The target is RsmD, a 16S rRNA (guanine(966)-N(2))-methyltransferase from a Planctomycetota bacterium. Its binding site is mostly loops, including the C-terminal tail, and mixes acidic with hydrophobic side chains.

Target sequence: MVNVDMKSRHCAYSTHMLRITAGEHRGRKLPVPDVKATRPLVERARMAVLDHMRPILEDARVWDVYAGSGILGFETLSRGASEVVAIEGHARAIRQLQETAELLGYAGRVQILRIDAHRFLGSAESELAPDVVFFDPPYKDFQGAKRSGVWELFCEMSRRLNPGGCSVVHTPRGILNPTEMGELPGLVQRDYGTTSLYWWHAPTDGCIS

Our starting minibinder, 69 residues long: MAKISPSVGPDGKTYRRIRVTVYFRGRVVEVVVRALRSLKNPSEEQLREAVRRQLGSDDFEILSVEFAR

All structures and binding outcomes here are computed, not measured. Each candidate is made from the best design so far, and its mutations are kept only if it improves on that design. Residues are the binder's unless marked as the target's.

## Candidate 1: Q54S

Helix residue Q54 rests against target N162 and hydrogen-bonds to it. Is Q54S good or bad for predicted binding? Neither, so Q54 stays. Serine loses the packing but keeps the hydrogen bond, which may be enough.

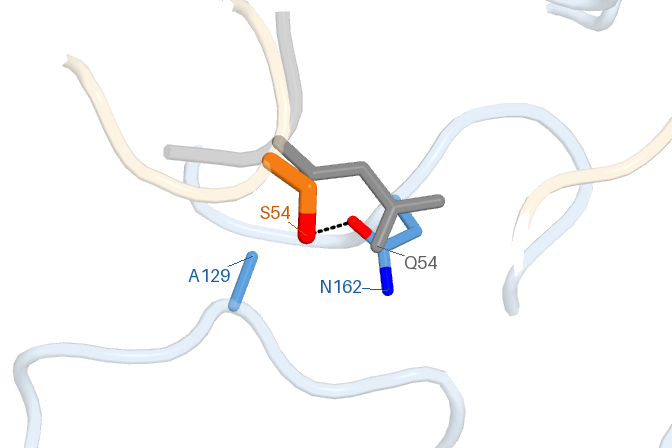
Q54S near target A129 and N162, with the old side chain gray, the new one orange and target residues blue. Throughout, dashed lines are the polar contacts of just the one model drawn; the text goes by what most predictions agree on, which may be fewer bonds.

## Candidate 2: G9L/P10L

In a loop, G9 grazes target T204 and P10 lies against target H201. Say we introduce G9L/P10L: gain, loss or no real change? A predicted gain, and both carry forward. The binder shifts, with L9 meeting target H52, P55, I56 and H201, and L10 meeting target I56 and G164. Burying this partly hydrophobic patch probably helps.

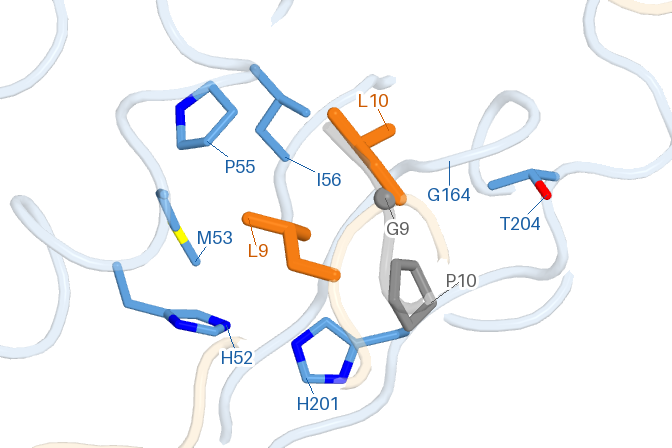
G9L/P10L with target H52, M53, P55, I56, G164, H201 and T204.

## Candidate 3: E30D/Q54A

E30, on the second strand, skims target R61, while Q54 bonds to target N162. How does E30D/Q54A compare with the best design so far? It is predicted to bind worse. Backbone hydrogen bonds form from D30 to target R61 and from A54 to target A129, but perhaps cannot replace the lost side-chain bond.

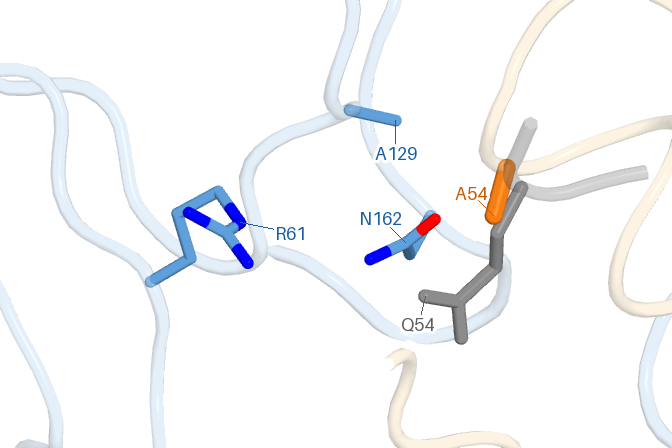
Q54A with target R61, A129 and N162.

## Candidate 4: L36D

Loop residue L36 pairs its backbone with target I208 and touches target S209. Does L36D leave predicted binding increased, decreased or unchanged? Essentially unchanged, so L36 stays. Aspartate keeps the backbone bond, which seems to matter more than the side chain.

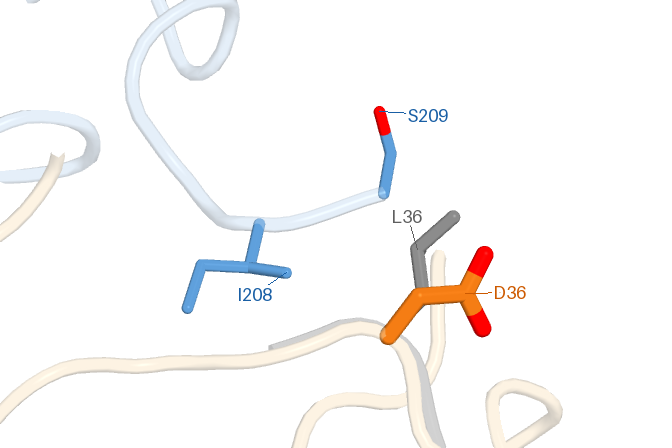
L36D with target I208 and S209.

## Candidate 5: R34Y/Q54V

On the second strand, R34 forms a salt bridge with target D131, touches target I56 and C207, and bonds to the backbone of target P163 and I208. Q54 holds target N162. Is binding preserved, improved or reduced by R34Y/Q54V? Greatly reduced, in the prediction. No reliable pose emerges, so we can only suspect the loss of arginine's charge, glutamine's hydrogen bond or both.

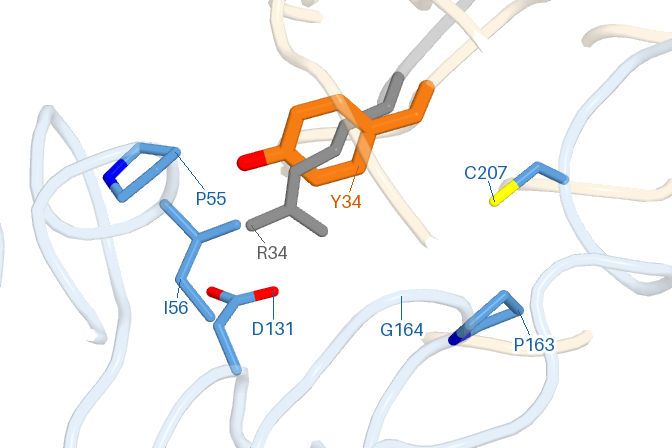
R34Y with target I56, D131, P163 and C207.

## Candidate 6: R17Y/Q54V

R17, on the first strand, lies along target E58 and pairs with target D59; Q54 bonds to target N162. Good or bad for predicted binding: R17Y/Q54V? Very bad. The binder cannot be placed with confidence. Tyrosine cannot make a salt bridge, but valine, a poor helix former shared with the previous candidate, could also be responsible.

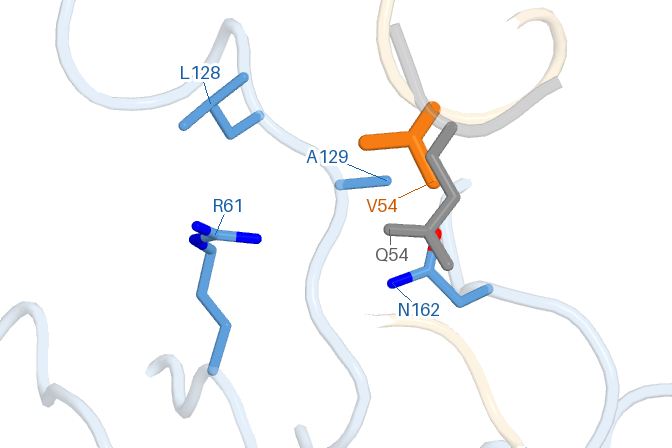
Q54V laid onto the earlier pose, with target R61, L128, A129 and N162.

## Candidate 7: L9K

L9 sits among target H52, P55, I56 and H201. Suppose we make L9K: gain, loss or no real change? A predicted loss. Lysine finds no lasting contact, probably because its charge suits this patch poorly. This single mutation shows that position 9 matters in its own right.

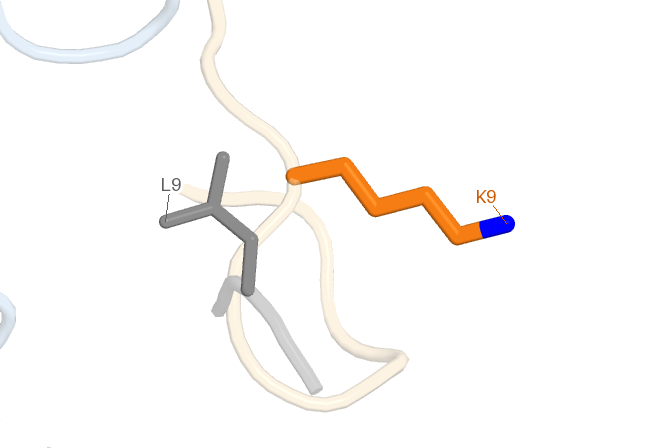
L9K, with the old binder laid onto the new pose.

## Candidate 8: D11S/Q46F

Loop residue D11 hydrogen-bonds to target T204. Helix residue Q46 touches target I208 and bonds to the backbone of target S209. How does the binder compare after D11S/Q46F? It is expected to bind far worse. Without a trustworthy pose, the loss of polar links to the tail is only a guess.

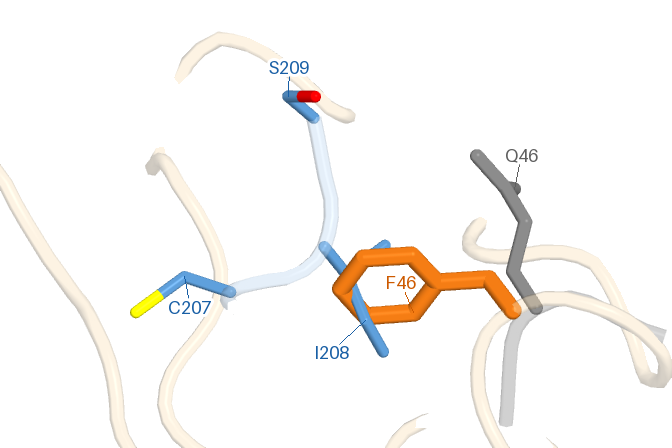
Q46F laid onto the earlier pose, with target C207, I208 and S209.

## Candidate 9: R25K/E30R

Loop residue R25 forms a salt bridge with target E127, and E30 hardly reaches target R61. Is predicted binding increased, decreased or unchanged by R25K/E30R? Increased, and we keep both. K25 preserves its bridge, while R30 adds one to target D59 and a backbone hydrogen bond to target R61. Reversing the charge beside an acidic residue is the likelier cause, though neither mutation is tested alone.

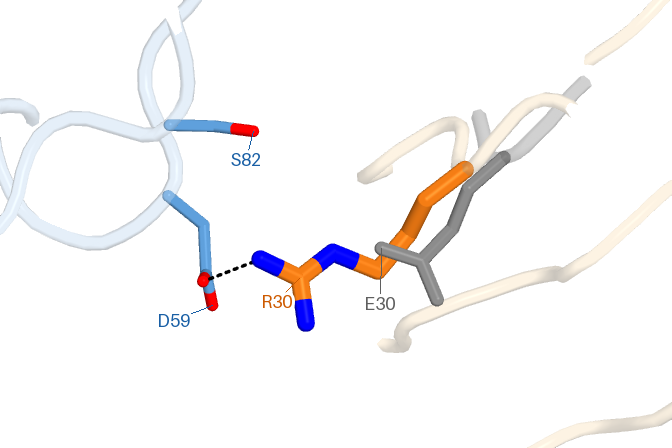
E30R with target D59 and S82.

## Candidate 10: L9G/K25R

L9 now contacts target H52, M53, P55, I56, C166 and H201, and K25 pairs with target E127. Does L9G/K25R preserve, improve or reduce predicted binding? It reduces it. R25 keeps the salt bridge, but G9 only brushes target P55, which points to lost hydrophobic packing.

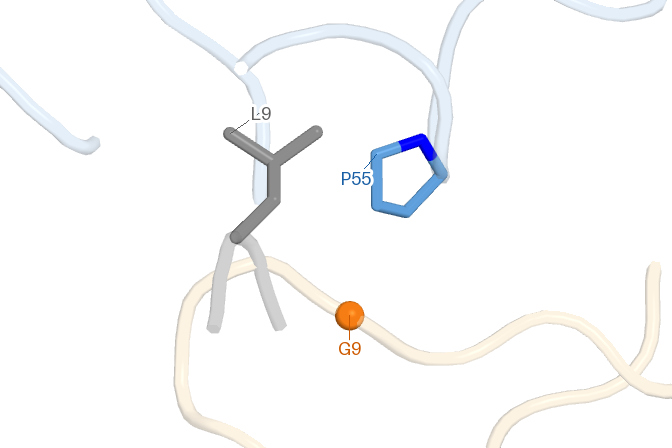
L9G near target P55, with the old binder laid onto the new pose.

## Candidate 11: A50M/Q54I

On the helix, A50 touches target I208 and Q54 bonds to target N162. Is A50M/Q54I good or bad for modelled binding? Very bad. M50 keeps its contact, but I54 loses the hydrogen bond and L9 leaves target M53, P55 and I56. The altered helix may seat the binder differently.

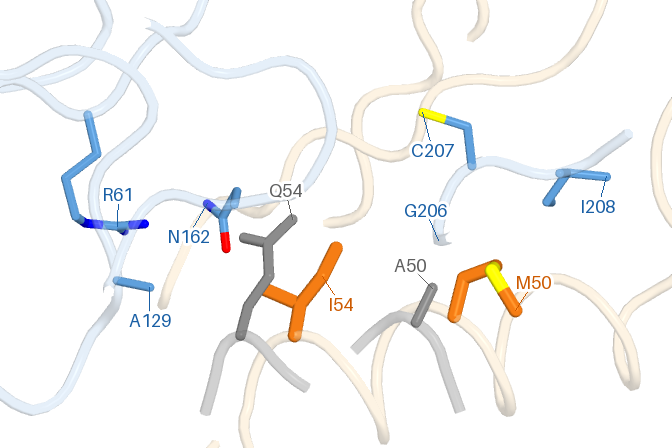
A50M/Q54I with target A129, N162, G206, C207 and I208.

## Candidate 12: V32Y/Q54N

V32, on the second strand, rests on target D59, and Q54 on target N162. Say we build V32Y/Q54N: gain, loss or no real change? A large predicted loss. Both positions keep their partners, yet the binder shifts and L9 again leaves target M53, P55 and I56. Tyrosine's bulk may force the move.

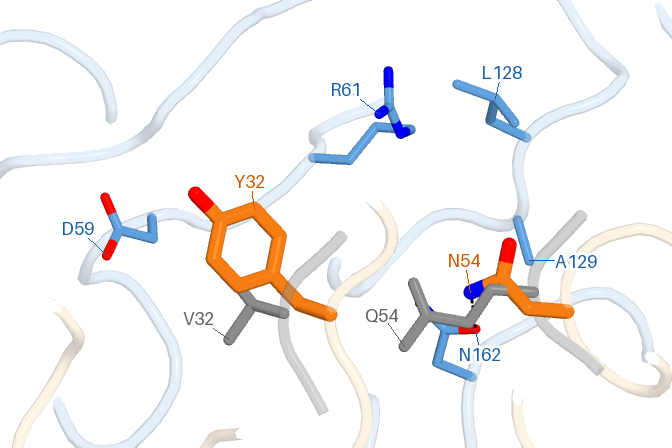
V32Y/Q54N with target D59, R61, L128, A129 and N162.

## Candidate 13: L10K/Q46M

L10 covers target I56 and G164, while Q46 engages target I208 and S209. How does L10K/Q46M compare with the best design so far? Its predicted binding is far worse. The pose moves, K10 has no stable partner, and M46 touches target I208 without bonding to target S209. Either loss could contribute.

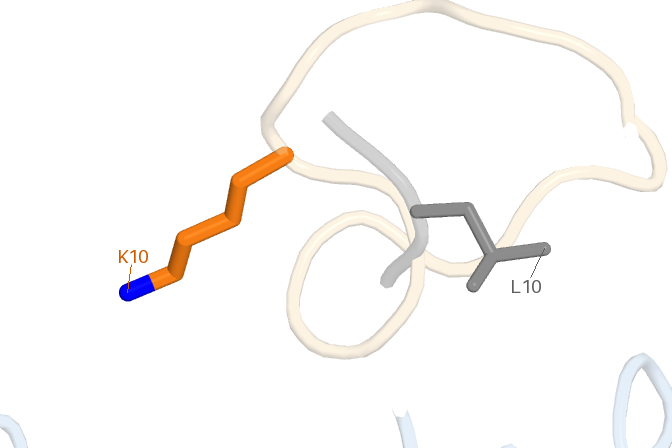
L10K, with the old binder laid onto the new pose.

## Candidate 14: R34W/L55Y

R34 bridges to target D131 and contacts target I56, C207 and I208; helix residue L55 grazes target L128. Is computed binding increased, decreased or unchanged with R34W/L55Y? Decreased. Y55 settles against target L128, and W34 keeps the packing and backbone pairing. The salt bridge disappears, however, along with some L9 contacts, and aromatic surface apparently does not compensate.

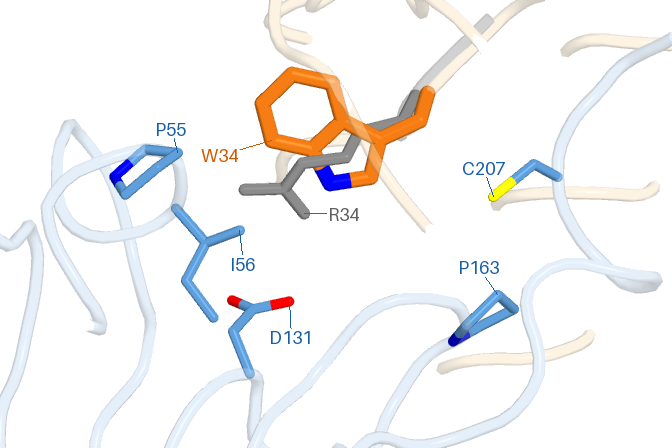
R34W with target P55, I56, D131, P163 and C207.

## Candidate 15: R17K/R27V

R17 touches target E58 and pairs with target D59, while R27, on the second strand, skims target E127 and L128. Is predicted binding preserved, improved or reduced after R17K/R27V? Sharply reduced. K17 loses the salt bridge and V27 has no consistent contact. Lysine may lack the reach, and removing a positive charge near target E127 may add to the cost.

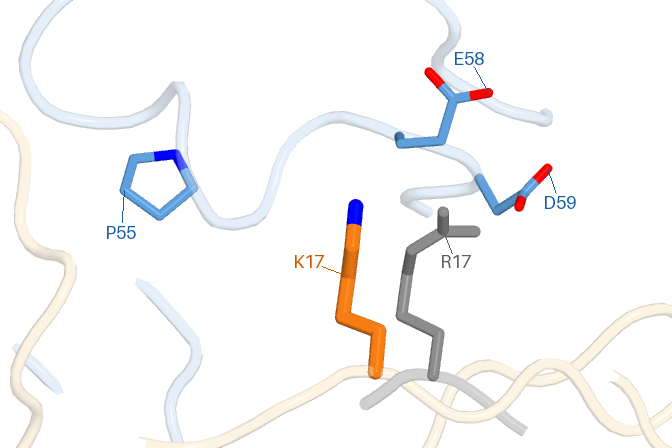
R17K with target P55, E58 and D59.

## Candidate 16: Q54S

Q54 still touches and hydrogen-bonds to target N162. Is Q54S good or bad for predicted binding in the present design? Good, and it carries forward. Serine keeps that bond and adds a backbone bond to target A129, perhaps because a smaller residue lets the helix approach. The same mutation was neutral earlier, so its effect appears to depend on the surrounding sequence.

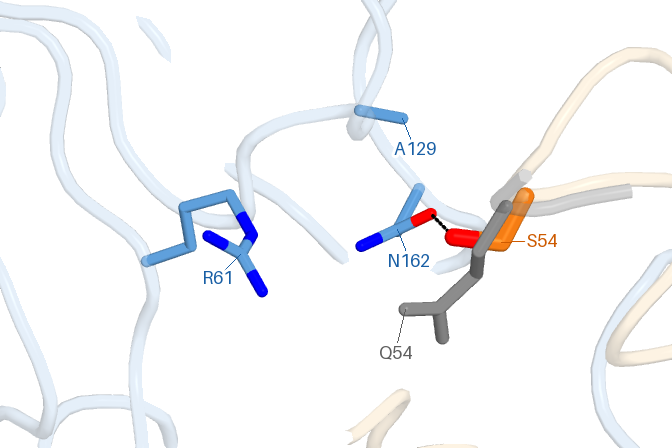
Q54S with target R61, A129 and N162.

## Candidate 17: I4N/L39V

In the loops, I4 has no regular partner and L39 just reaches target I208 and S209. Suppose we add I4N/L39V: gain, loss or no real change? A predicted gain, and both are kept. V39 nestles against those tail residues, while N4 only brushes target P203. A closer fit to the tail is plausible, but we cannot separate the two effects.

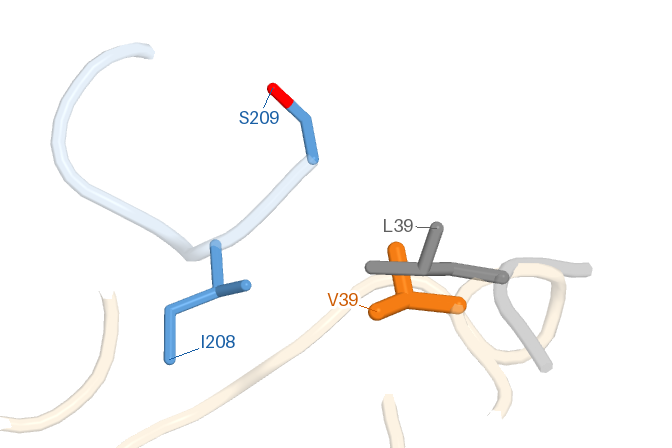
L39V with target I208 and S209.

## What the target asks of a binder

The best design overall is candidate 17, which carries I4N/G9L/P10L/R25K/E30R/L39V/Q54S. It is predicted to bind far better than the start, with a confidently modelled interface.

Its sequence: MAKNSPSVLLDGKTYRRIRVTVYFKGRVVRVVVRALRSVKNPSEEQLREAVRRSLGSDDFEILSVEFAR

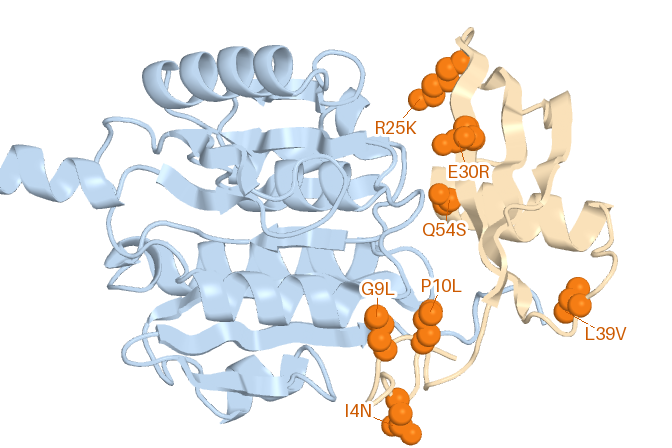
The final complex, with the target pale blue, the binder pale orange and side chains that differ from the start as orange spheres.

The predictions favor leucines at 9 and 10, over the patch around target I56. They favor positive charges facing the acids: arginines at 17, 19 and 30 around target D59, arginine at 34 for target D131, and lysine or arginine at 25 for target E127. Target I208 is held by backbone bonds from 34 and 36, with A35, V39, P42, Q46 and A50 around it. At 54, they favor a small hydrogen-bonding serine.

They disfavor lysine at 9. On the less certain evidence of paired mutations, they also disfavor glycine at 9, lysine at 10, aromatics at 32 or 34, nonpolar residues at 46 or 54, and replacing R17, even with lysine.